The surface covered by this minibinder lay on a TlpA family protein disulfide reductase from Alphaproteobacteria. It took in a hydrophobic helix near the start of the target chain, the region around the cysteine pair, and neighbouring loops bearing aromatic, aliphatic and arginine side chains. The binder, a helical protein of 94 residues, faced it mainly with its first and fourth helices. All structures and changes in binding described here came from computation, and none from measurement.

Target sequence: MLRRRDFILSTLALPLLAARPALAQEASLDDDLRNNLKSLEVLRGKVDDAAFDGRPVLVTFFASWCPPCRQEMEELAEYIDDNGNNVSMIAVNWMEGFVGRPNPRAVKRFVNFIHPSIPAVVGNDALGDRLGGIRAVPAVVIFDGQGKMVFRLGGGSERDIGRFFITKRRLTGIVNDLS

Starting binder sequence: DEEEFVRYVLFQAIQYAMFVVEESKLSKEEKERVRERVIEILRSASSPEEALERMIRLLEEMEKAGYSGEFIREVIKILKELLENVRRRREERQ

Folding the sequences together gives this model.
């Protein structure tokens, strides 16, 4: 009886309670993770050593079916338009089969929507696990110039109801705090 | 497995419903009330399917009332597909 009334909250609370606050402290942009990112299949652009040149690094996960992912890409584009490329950004396509069937044409259209200075690559579950258990899109992780994770939003491990993608304003504040 | 799948589906549905609320023309106070309605759905629903069905109806009410934004129809469609996936997965286990 109590189990039925608490089912939804208990089900949702388990992932949140199992989400380890230390995950952000354990994830770092080390040689292994950089090599992983450089090895991913490329949809557009490239991820090579120039992506890891001492700037902050922003890794964002998206799917072509994901409306908030489109909104986040607009926020990132506006950031770049105002600030230039002072943040190295990488867009990681993932979870295409989570809603409906994978659609390569939709992925291509979505990539054309992403700001042209942002390379796009194909992710996988292992990469999501390495970044602290990313299980949903959108998700954003930001590393400082020394590879320390300084920000994470979305991805199923943390939520602020009504704010689960990064805005230009939030990113501006994060980058200013790193200066 | 099925429990983990259902958890991710519900979490996605909550986040996407909240995305619609935040992009709406509602006042700050109205947005808070809709957030509270989503929480009440989760607290009172007897199954993940019921929770999804009630969240879909909530968004459909918002669309009908003119609080629609660019994304509300897309999100309703996504939630309906998630609901069908949950139903299909349960049928496959029977």
């Amino acid at each position: 009886m109590l189990r039925r009334r608490d089912f939804i909250l208990s089900t949702l609370a388990l992932p949140l309670l199992a989400a380890r606050p230390a995950l952000a402290q354990e994830a770092s942009l080390d040689d292994d993770l950089r090599n992983n990112l450089k090895s991913l299949e490329v949809l557009r652009g490239k991820v090579d050593d120039a992506a890891f040149d001492g700037r902050p690094v922003l890794v964002t996960f998206f799917a072509s079916w994901c409306p908030p992912c489109r909104q986040e890409m607009e926020e990132l584009a506006e950031y770049i338009d105002d600030n230039g490329n002072n943040v190295s950004m990488i867009a990681v396509n993932w979870m295409e089969g989570f809603v409906g069937r994978p659609n390569p044409r939709a992925v291509k259209r979505f990539v054309n929507f992403i700001h042209p200075s942002i390379p796009a690559v194909v992710g996988n579950d292992a990469l999501g696990d390495r970044l602290g258990g990313i299980r949903a899109v959108p998700a954003v992780v930001i590393f400082d110039g020394q590879g320390k994770m300084v920000f994470r939003l979305g991805g199923g491990s943390e939520r602020d109801i009504g704010r689960f993608f990064i805005t230009k304003r939030r990113l501006t504040g994060i980058v200013n705090d790193l200066s | 497995d099925e429990e983990e799948f259902v958890r991710y589906v519900l979490f996605q549905a909550i986040q996407y419903a909240m995305f619609v609320v935040e992009e709406s023309k509602l006042s700050k106070e109205e947005k808070e009330r809709v957030r509270e309605r989503v929480i009440e759905i989760l607290r009172s629903a007897s199954s993940p399917e019921e929770a999804l069905e009630r969240m879909i109806r909530l968004l459909e009410e918002m669309e009908k009332a003119g609080y629609s934004g660019e994304f509300i129809r897309e999100v309703i469609k996504i939630l309906k597909e998630l609901l069908e996936n949950v139903r299909r997965r349960r049928e496959e286990r029977q």

The first step changed binder tyrosine 8 to leucine, and predicted affinity was higher. In the first helix, Tyr8 had rested against target Arg135. Leucine kept that contact and also reached target Phe98, which suggested that a compact, nonpolar side chain fitted better between the two. Binder Phe19 lost contact with target Gln71, and binder Pro48 with target Phe7, but the variant became the running best.

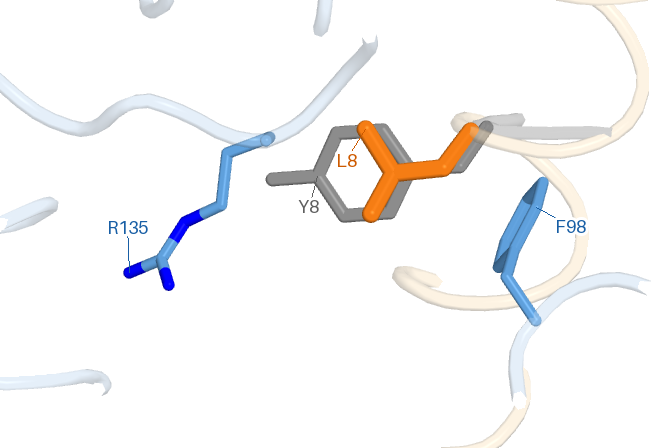
Binder tyrosine 8 to leucine beside target Phe98 and Arg135, with the old side chain gray, the new one orange and target residues blue. In every panel, a dashed line is a polar contact in that particular model; a bond that most other predictions lack is treated as absent in the text.

Changing serine 46 to alanine, in a binder loop, was predicted to be harmless. Both side chains only grazed target Arg4, so the serine hydroxyl probably contributed little. A salt bridge appeared between binder Glu4 and target Arg135 without a net benefit, and the running best was unchanged.

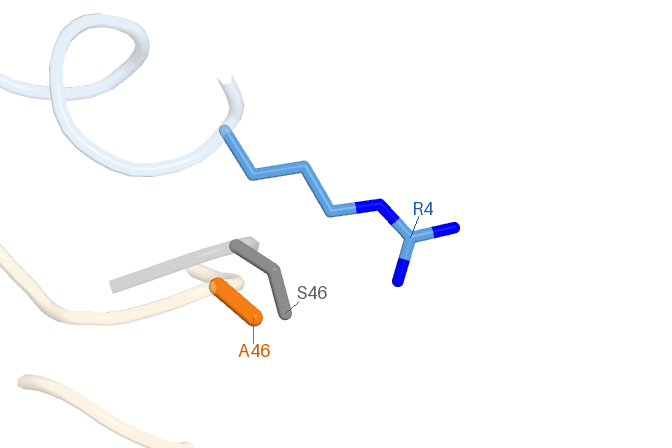
Binder serine 46 to alanine, shown with target Arg4.

The next step paired phenylalanine 5 to tyrosine with phenylalanine 71 to tyrosine, and the pair was predicted to be helpful. Binder residue 5 lay against target Phe98 in either form. In the fourth helix, Phe71 had touched only target Pro67, whereas Tyr71 also packed against target Arg70 and Gln71 and hydrogen-bonded to the latter. Tyrosine suits such a border, offering a ring to the proline and a hydroxyl to polar neighbours. Binder Phe19 also regained target Gln71, while contacts with target Leu9, Leu16 and Gly162 disappeared. The new hydrogen bond was a plausible source of the gain, although neither substitution was tested alone. Both were carried forward.

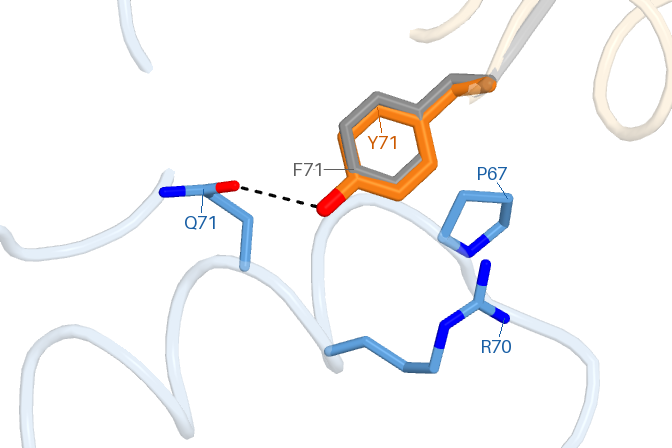
Binder phenylalanine 71 to tyrosine, shown with target Pro67, Arg70 and Gln71.

With tyrosine 16 changed to glutamate and phenylalanine 19 to threonine, predicted affinity was far lower. These rings had sat about a turn apart on the binder's first helix. Tyr16 had covered target Trp65, Pro67, Pro68 and Phe164 and hydrogen-bonded to the Val137 backbone, while Phe19 had covered target Pro67, Pro68, Gln71, Phe164 and Phe165. The variant could not be placed reliably on the target. A charged side chain and a small polar one were presumably poor cover for so hydrophobic a patch, but their separate effects were unknown. The pair was discarded.

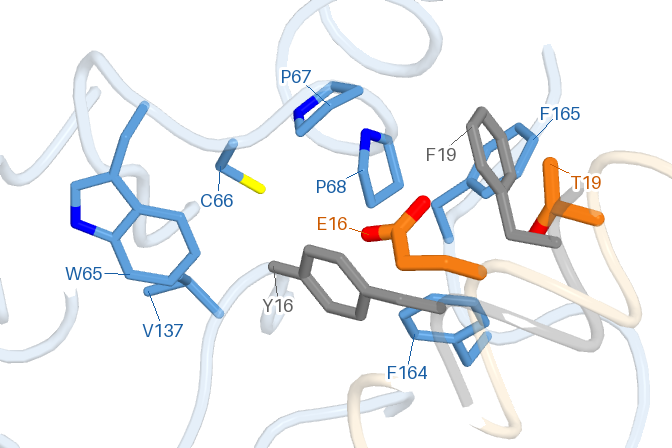
Binder tyrosine 16 to glutamate and phenylalanine 19 to threonine, laid onto the earlier pose near target Trp65, Pro67, Pro68, Phe164 and Phe165.

Glutamate 3 to lysine, combined with isoleucine 41 to aspartate, left predicted affinity about the same. Neither binder position made a lasting contact with the target before or after, which probably explained why such large chemical changes were tolerated. A salt bridge from binder Glu23 to target Arg163 was lost at no evident cost. Neither substitution was kept.

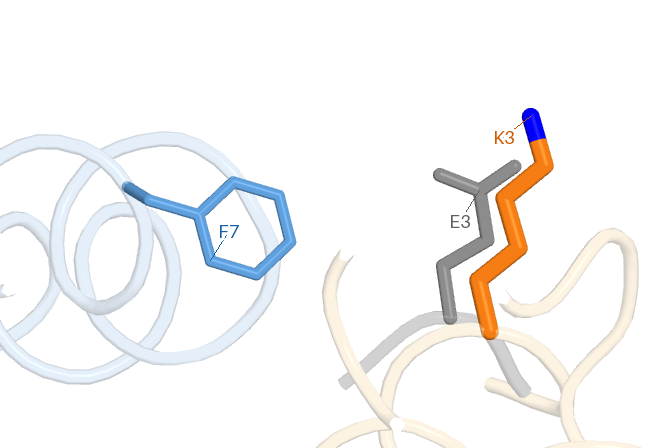
Binder glutamate 3 to lysine, shown with target Phe7.

Phenylalanine 19 to methionine, together with leucine 42 to isoleucine, was predicted to be very harmful. The binder shifted, and Met19 lay against target Phe98 and Arg135, away from the patch the ring had occupied. Binder Tyr16 lost target Phe164, and binder Tyr71 lost its hydrogen bond. In the second helix, Leu42 had only brushed target Ile8 and Leu12, and Ile42 made no persistent contact. The likelier cause was therefore the flexible methionine, which may have been unable to replace a flat ring. The running best stood.

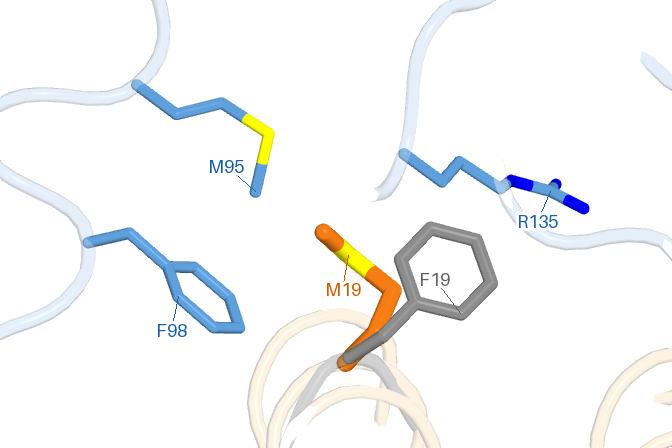
Binder phenylalanine 19 to methionine, with the old binder laid onto the new pose, near target Met95, Phe98 and Arg135.

Predicted affinity was also far lower for leucine 10 to threonine with phenylalanine 19 to aspartate. Binder Leu10 had packed against target Thr11, a contact the threonine did not maintain. Asp19 still met target Phe164 and Phe165 but no longer reached Pro67, Pro68 or Gln71. Placing a short, charged group against aromatic rings was probably costly, though the loss at position 10 could have contributed. Binder Tyr71 gained a contact with target Pro68, but the variant was set aside.

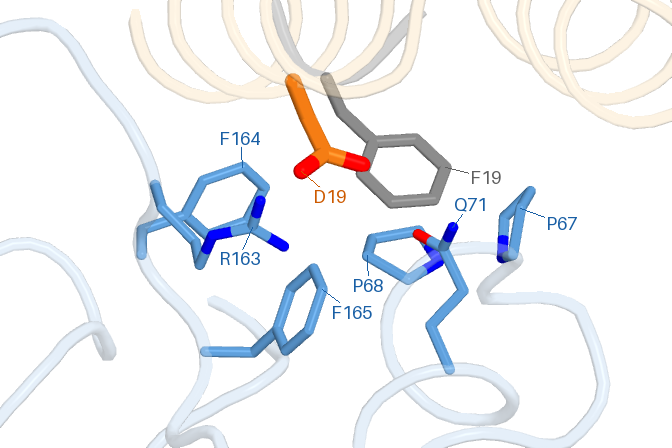
Binder phenylalanine 19 to aspartate, shown with target Pro67, Pro68, Gln71, Phe164 and Phe165.

A step combining tyrosine 16 to asparagine with isoleucine 78 to valine was predicted to be harmless. Binder Asn16 only skimmed target Pro67 and Pro68, giving up the tyrosine's broad packing and its hydrogen bond. Its neighbours appeared to compensate. Binder Val78 kept target Pro67 and Val99 and added Trp65, binder Gln12 also reached Trp65, and both Gln12 and binder Gln15 hydrogen-bonded to the target's Val137 backbone. A ring at position 16 was thus dispensable in this setting, although the running best retained Tyr16 and Ile78.

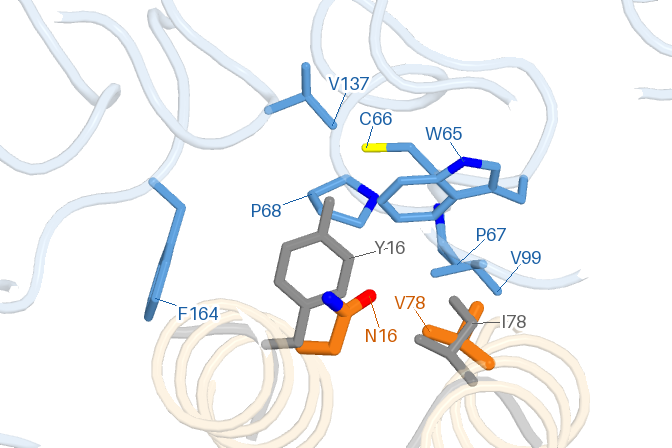
Binder tyrosine 16 to asparagine and isoleucine 78 to valine, shown with target Trp65, Pro67, Pro68, Val99 and Val137.

When glutamate 23 went to proline and serine 47 to alanine, predicted affinity fell sharply. No dependable binding position emerged. Binder Glu23 had formed a salt bridge with target Arg163, and the loop residue Ser47 had lightly touched target Ile8. Since that bridge had vanished harmlessly in other variants, a better explanation was that proline, which lacks a backbone amide hydrogen, disturbed the end of the first helix. A contribution from Ala47 could not be excluded, and both substitutions were dropped.

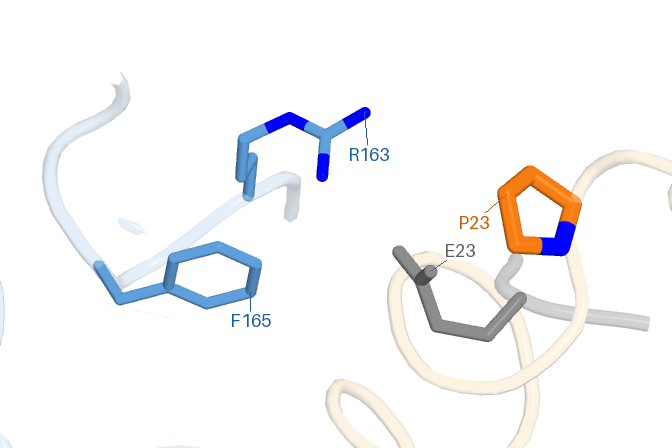
Binder glutamate 23 to proline, laid onto the earlier pose near target Arg163 and Phe165.

Asparagine 85 to glutamate, made alone, was predicted to be harmful. From the binder's fourth helix, Asn85 had just reached target Phe98, whereas the glutamate had no stable partner. So light a contact did not readily explain the loss, though a negative charge may have been unwelcome beside this nonpolar loop. Asparagine stayed.

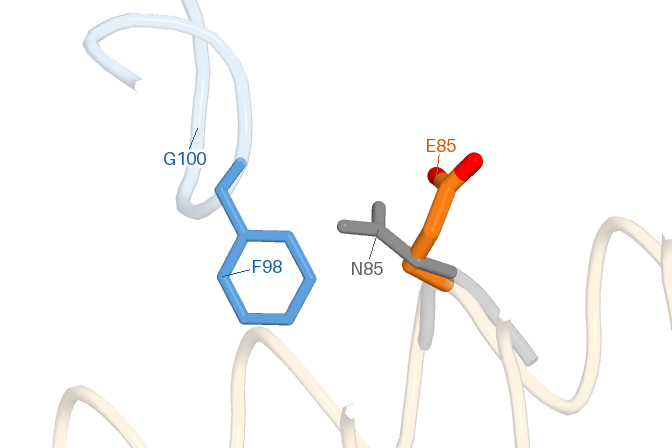
Binder asparagine 85 to glutamate, shown with target Phe98 and Gly100.

Glutamine 15 to glutamate and serine 47 to glutamate together made little difference to predicted affinity. Binder Glu15 packed against target Phe164 as the similarly shaped glutamine had. Binder Glu47 exchanged a faint contact with target Ile8 for a salt bridge to Arg4, while the bridge from binder Glu23 to target Arg163 was lost. Such exposed charge pairs compete with water and may have been worth little. The running best remained in place.

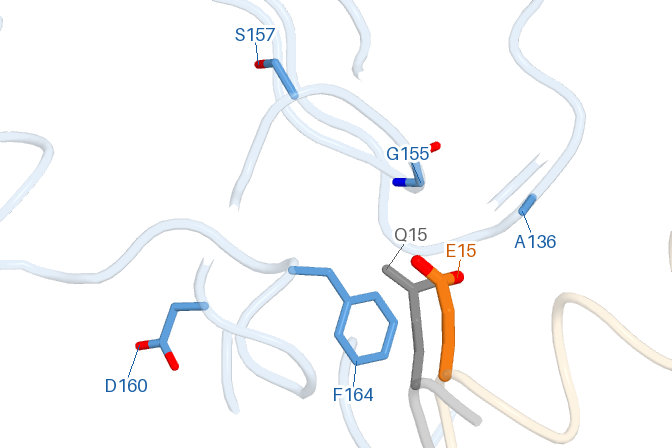
Binder glutamine 15 to glutamate, shown with target Ala136, Asp160 and Phe164.

Near the binder's amino terminus, glutamate 3 to asparagine with glutamate 4 to glutamine was predicted to be harmless. Position 3 again had no regular partner, and position 4 made only glancing contact with target Arg135 whether charged or neutral. These charges seemed unimportant to the interface, and the substitutions were not adopted.

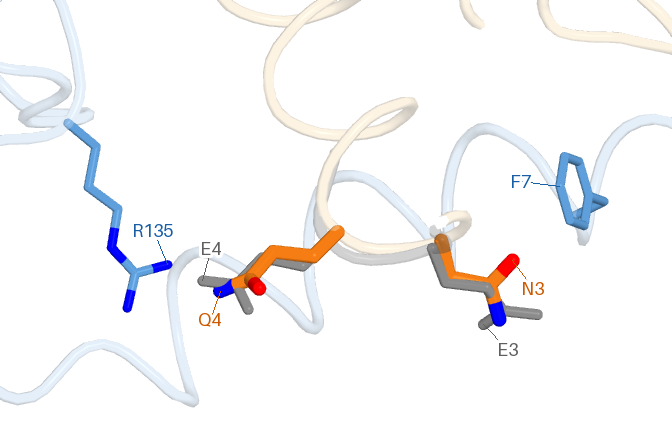
Binder glutamate 3 to asparagine and glutamate 4 to glutamine, shown with target Phe7 and Arg135.

For phenylalanine 19 to leucine on its own, predicted affinity was far lower. The binder took up a different pose, with Leu19 against target Phe98 and Arg135 instead of the patch around Pro68 and Phe165. This step isolated position 19 and showed that hydrophobic character alone was not enough in the model. The size and flat face of the ring probably held the helix in place, an interpretation that also fitted the variants containing threonine, methionine and aspartate. Phe19 was retained.

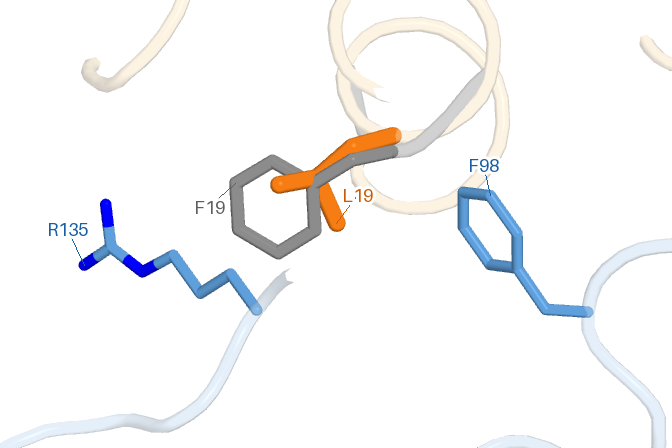
Binder phenylalanine 19 to leucine, with the old binder laid onto the new pose, near target Phe98 and Arg135.

Valine 9 to alanine, made with glutamine 12 to histidine, gave higher predicted affinity. In the binder's first helix, the smaller Ala9 loosened its contact with target Phe98. His12 kept the glutamine's contacts with target Phe98 and Ala136, added Trp65 and Met95, and hydrogen-bonded to the Val137 backbone. An imidazole ring can both pack among nonpolar side chains and satisfy a backbone polar group, which appeared to suit this site. Alanine may have made room, but the two effects were not separated. Although binder Leu82 lost target Val99, this variant became the running best.

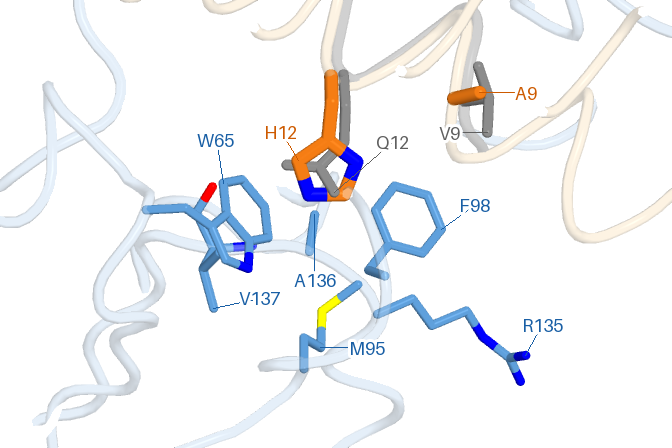
Binder glutamine 12 to histidine and valine 9 to alanine, shown with target Trp65, Met95, Phe98, Ala136 and Val137.

Serine 44 to threonine with glutamate 74 to aspartate was predicted to have little effect. Binder position 44, in the second helix, had no consistent target contact in either form. In the fourth helix, Glu74 had formed a salt bridge with target Arg70, and the shorter aspartate lost it and merely brushed target Pro67. Neither substitution was carried forward.

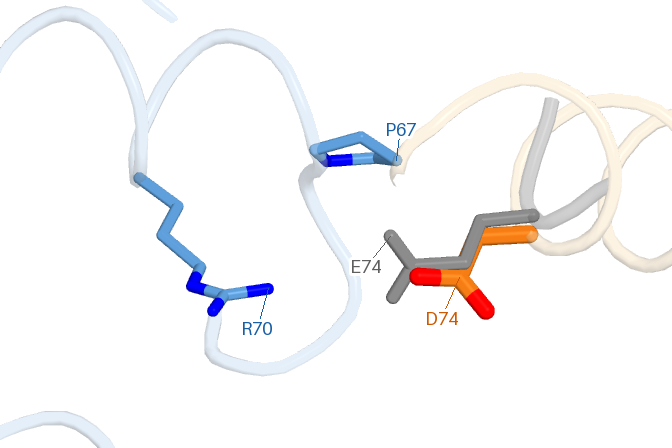
Binder glutamate 74 to aspartate, shown with target Pro67 and Arg70.

Glutamate 74 to alanine, by itself, was likewise predicted to be harmless. Binder Ala74 only grazed target Pro67 and could form no salt bridge with Arg70. Removing the charge entirely without a penalty suggested that the bridge added little, and the running best kept its glutamate.

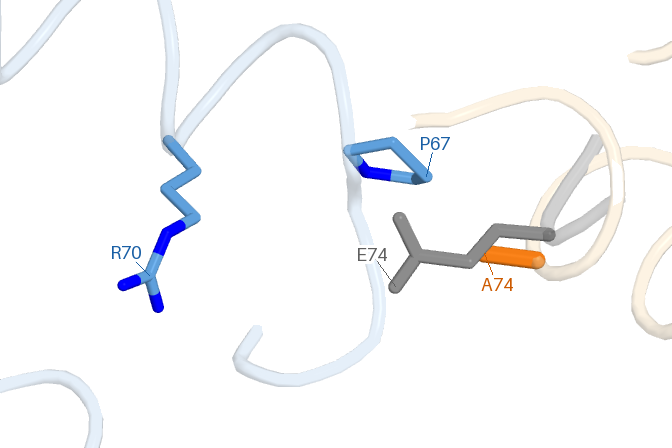
Binder glutamate 74 to alanine, shown with target Pro67 and Arg70.

The best design overall therefore carried phenylalanine 5 to tyrosine, tyrosine 8 to leucine, valine 9 to alanine, glutamine 12 to histidine and phenylalanine 71 to tyrosine. Its predicted affinity was far higher than that of the starting binder, and its interface was modelled with confidence. In that model, binder Tyr5 and Asn85 also hydrogen-bonded to the backbone of target Phe98 and Val99, respectively.

Final binder sequence: DEEEYVRLALFHAIQYAMFVVEESKLSKEEKERVRERVIEILRSASSPEEALERMIRLLEEMEKAGYSGEYIREVIKILKELLENVRRRREERQ

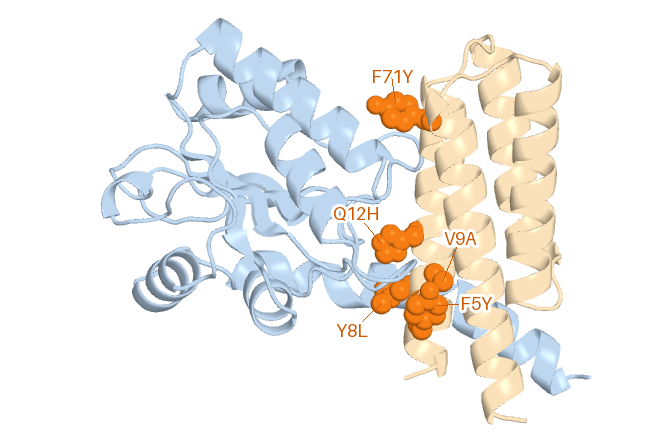
The whole final complex, with the target pale blue, the binder pale orange and side chains that differ from the start as orange spheres.

The predictions favored, above all, phenylalanine at binder position 19, lying across target Pro67, Pro68, Phe164 and Phe165. They also favored a compact hydrophobic residue at 8, against target Phe98 and Arg135. Rings able to hydrogen-bond featured in the helpful pairs: histidine at 12, accompanied by alanine at 9, and tyrosines at 5 and 71. Binder Tyr16 and Ile78 covered target Trp65 and Pro67, but could be made smaller together when neighbours took over contacts. Salt bridges at the rim appeared optional. The changes to avoid were aliphatic or small polar replacements at 19, glutamate at 85 and, probably, proline within the first helix.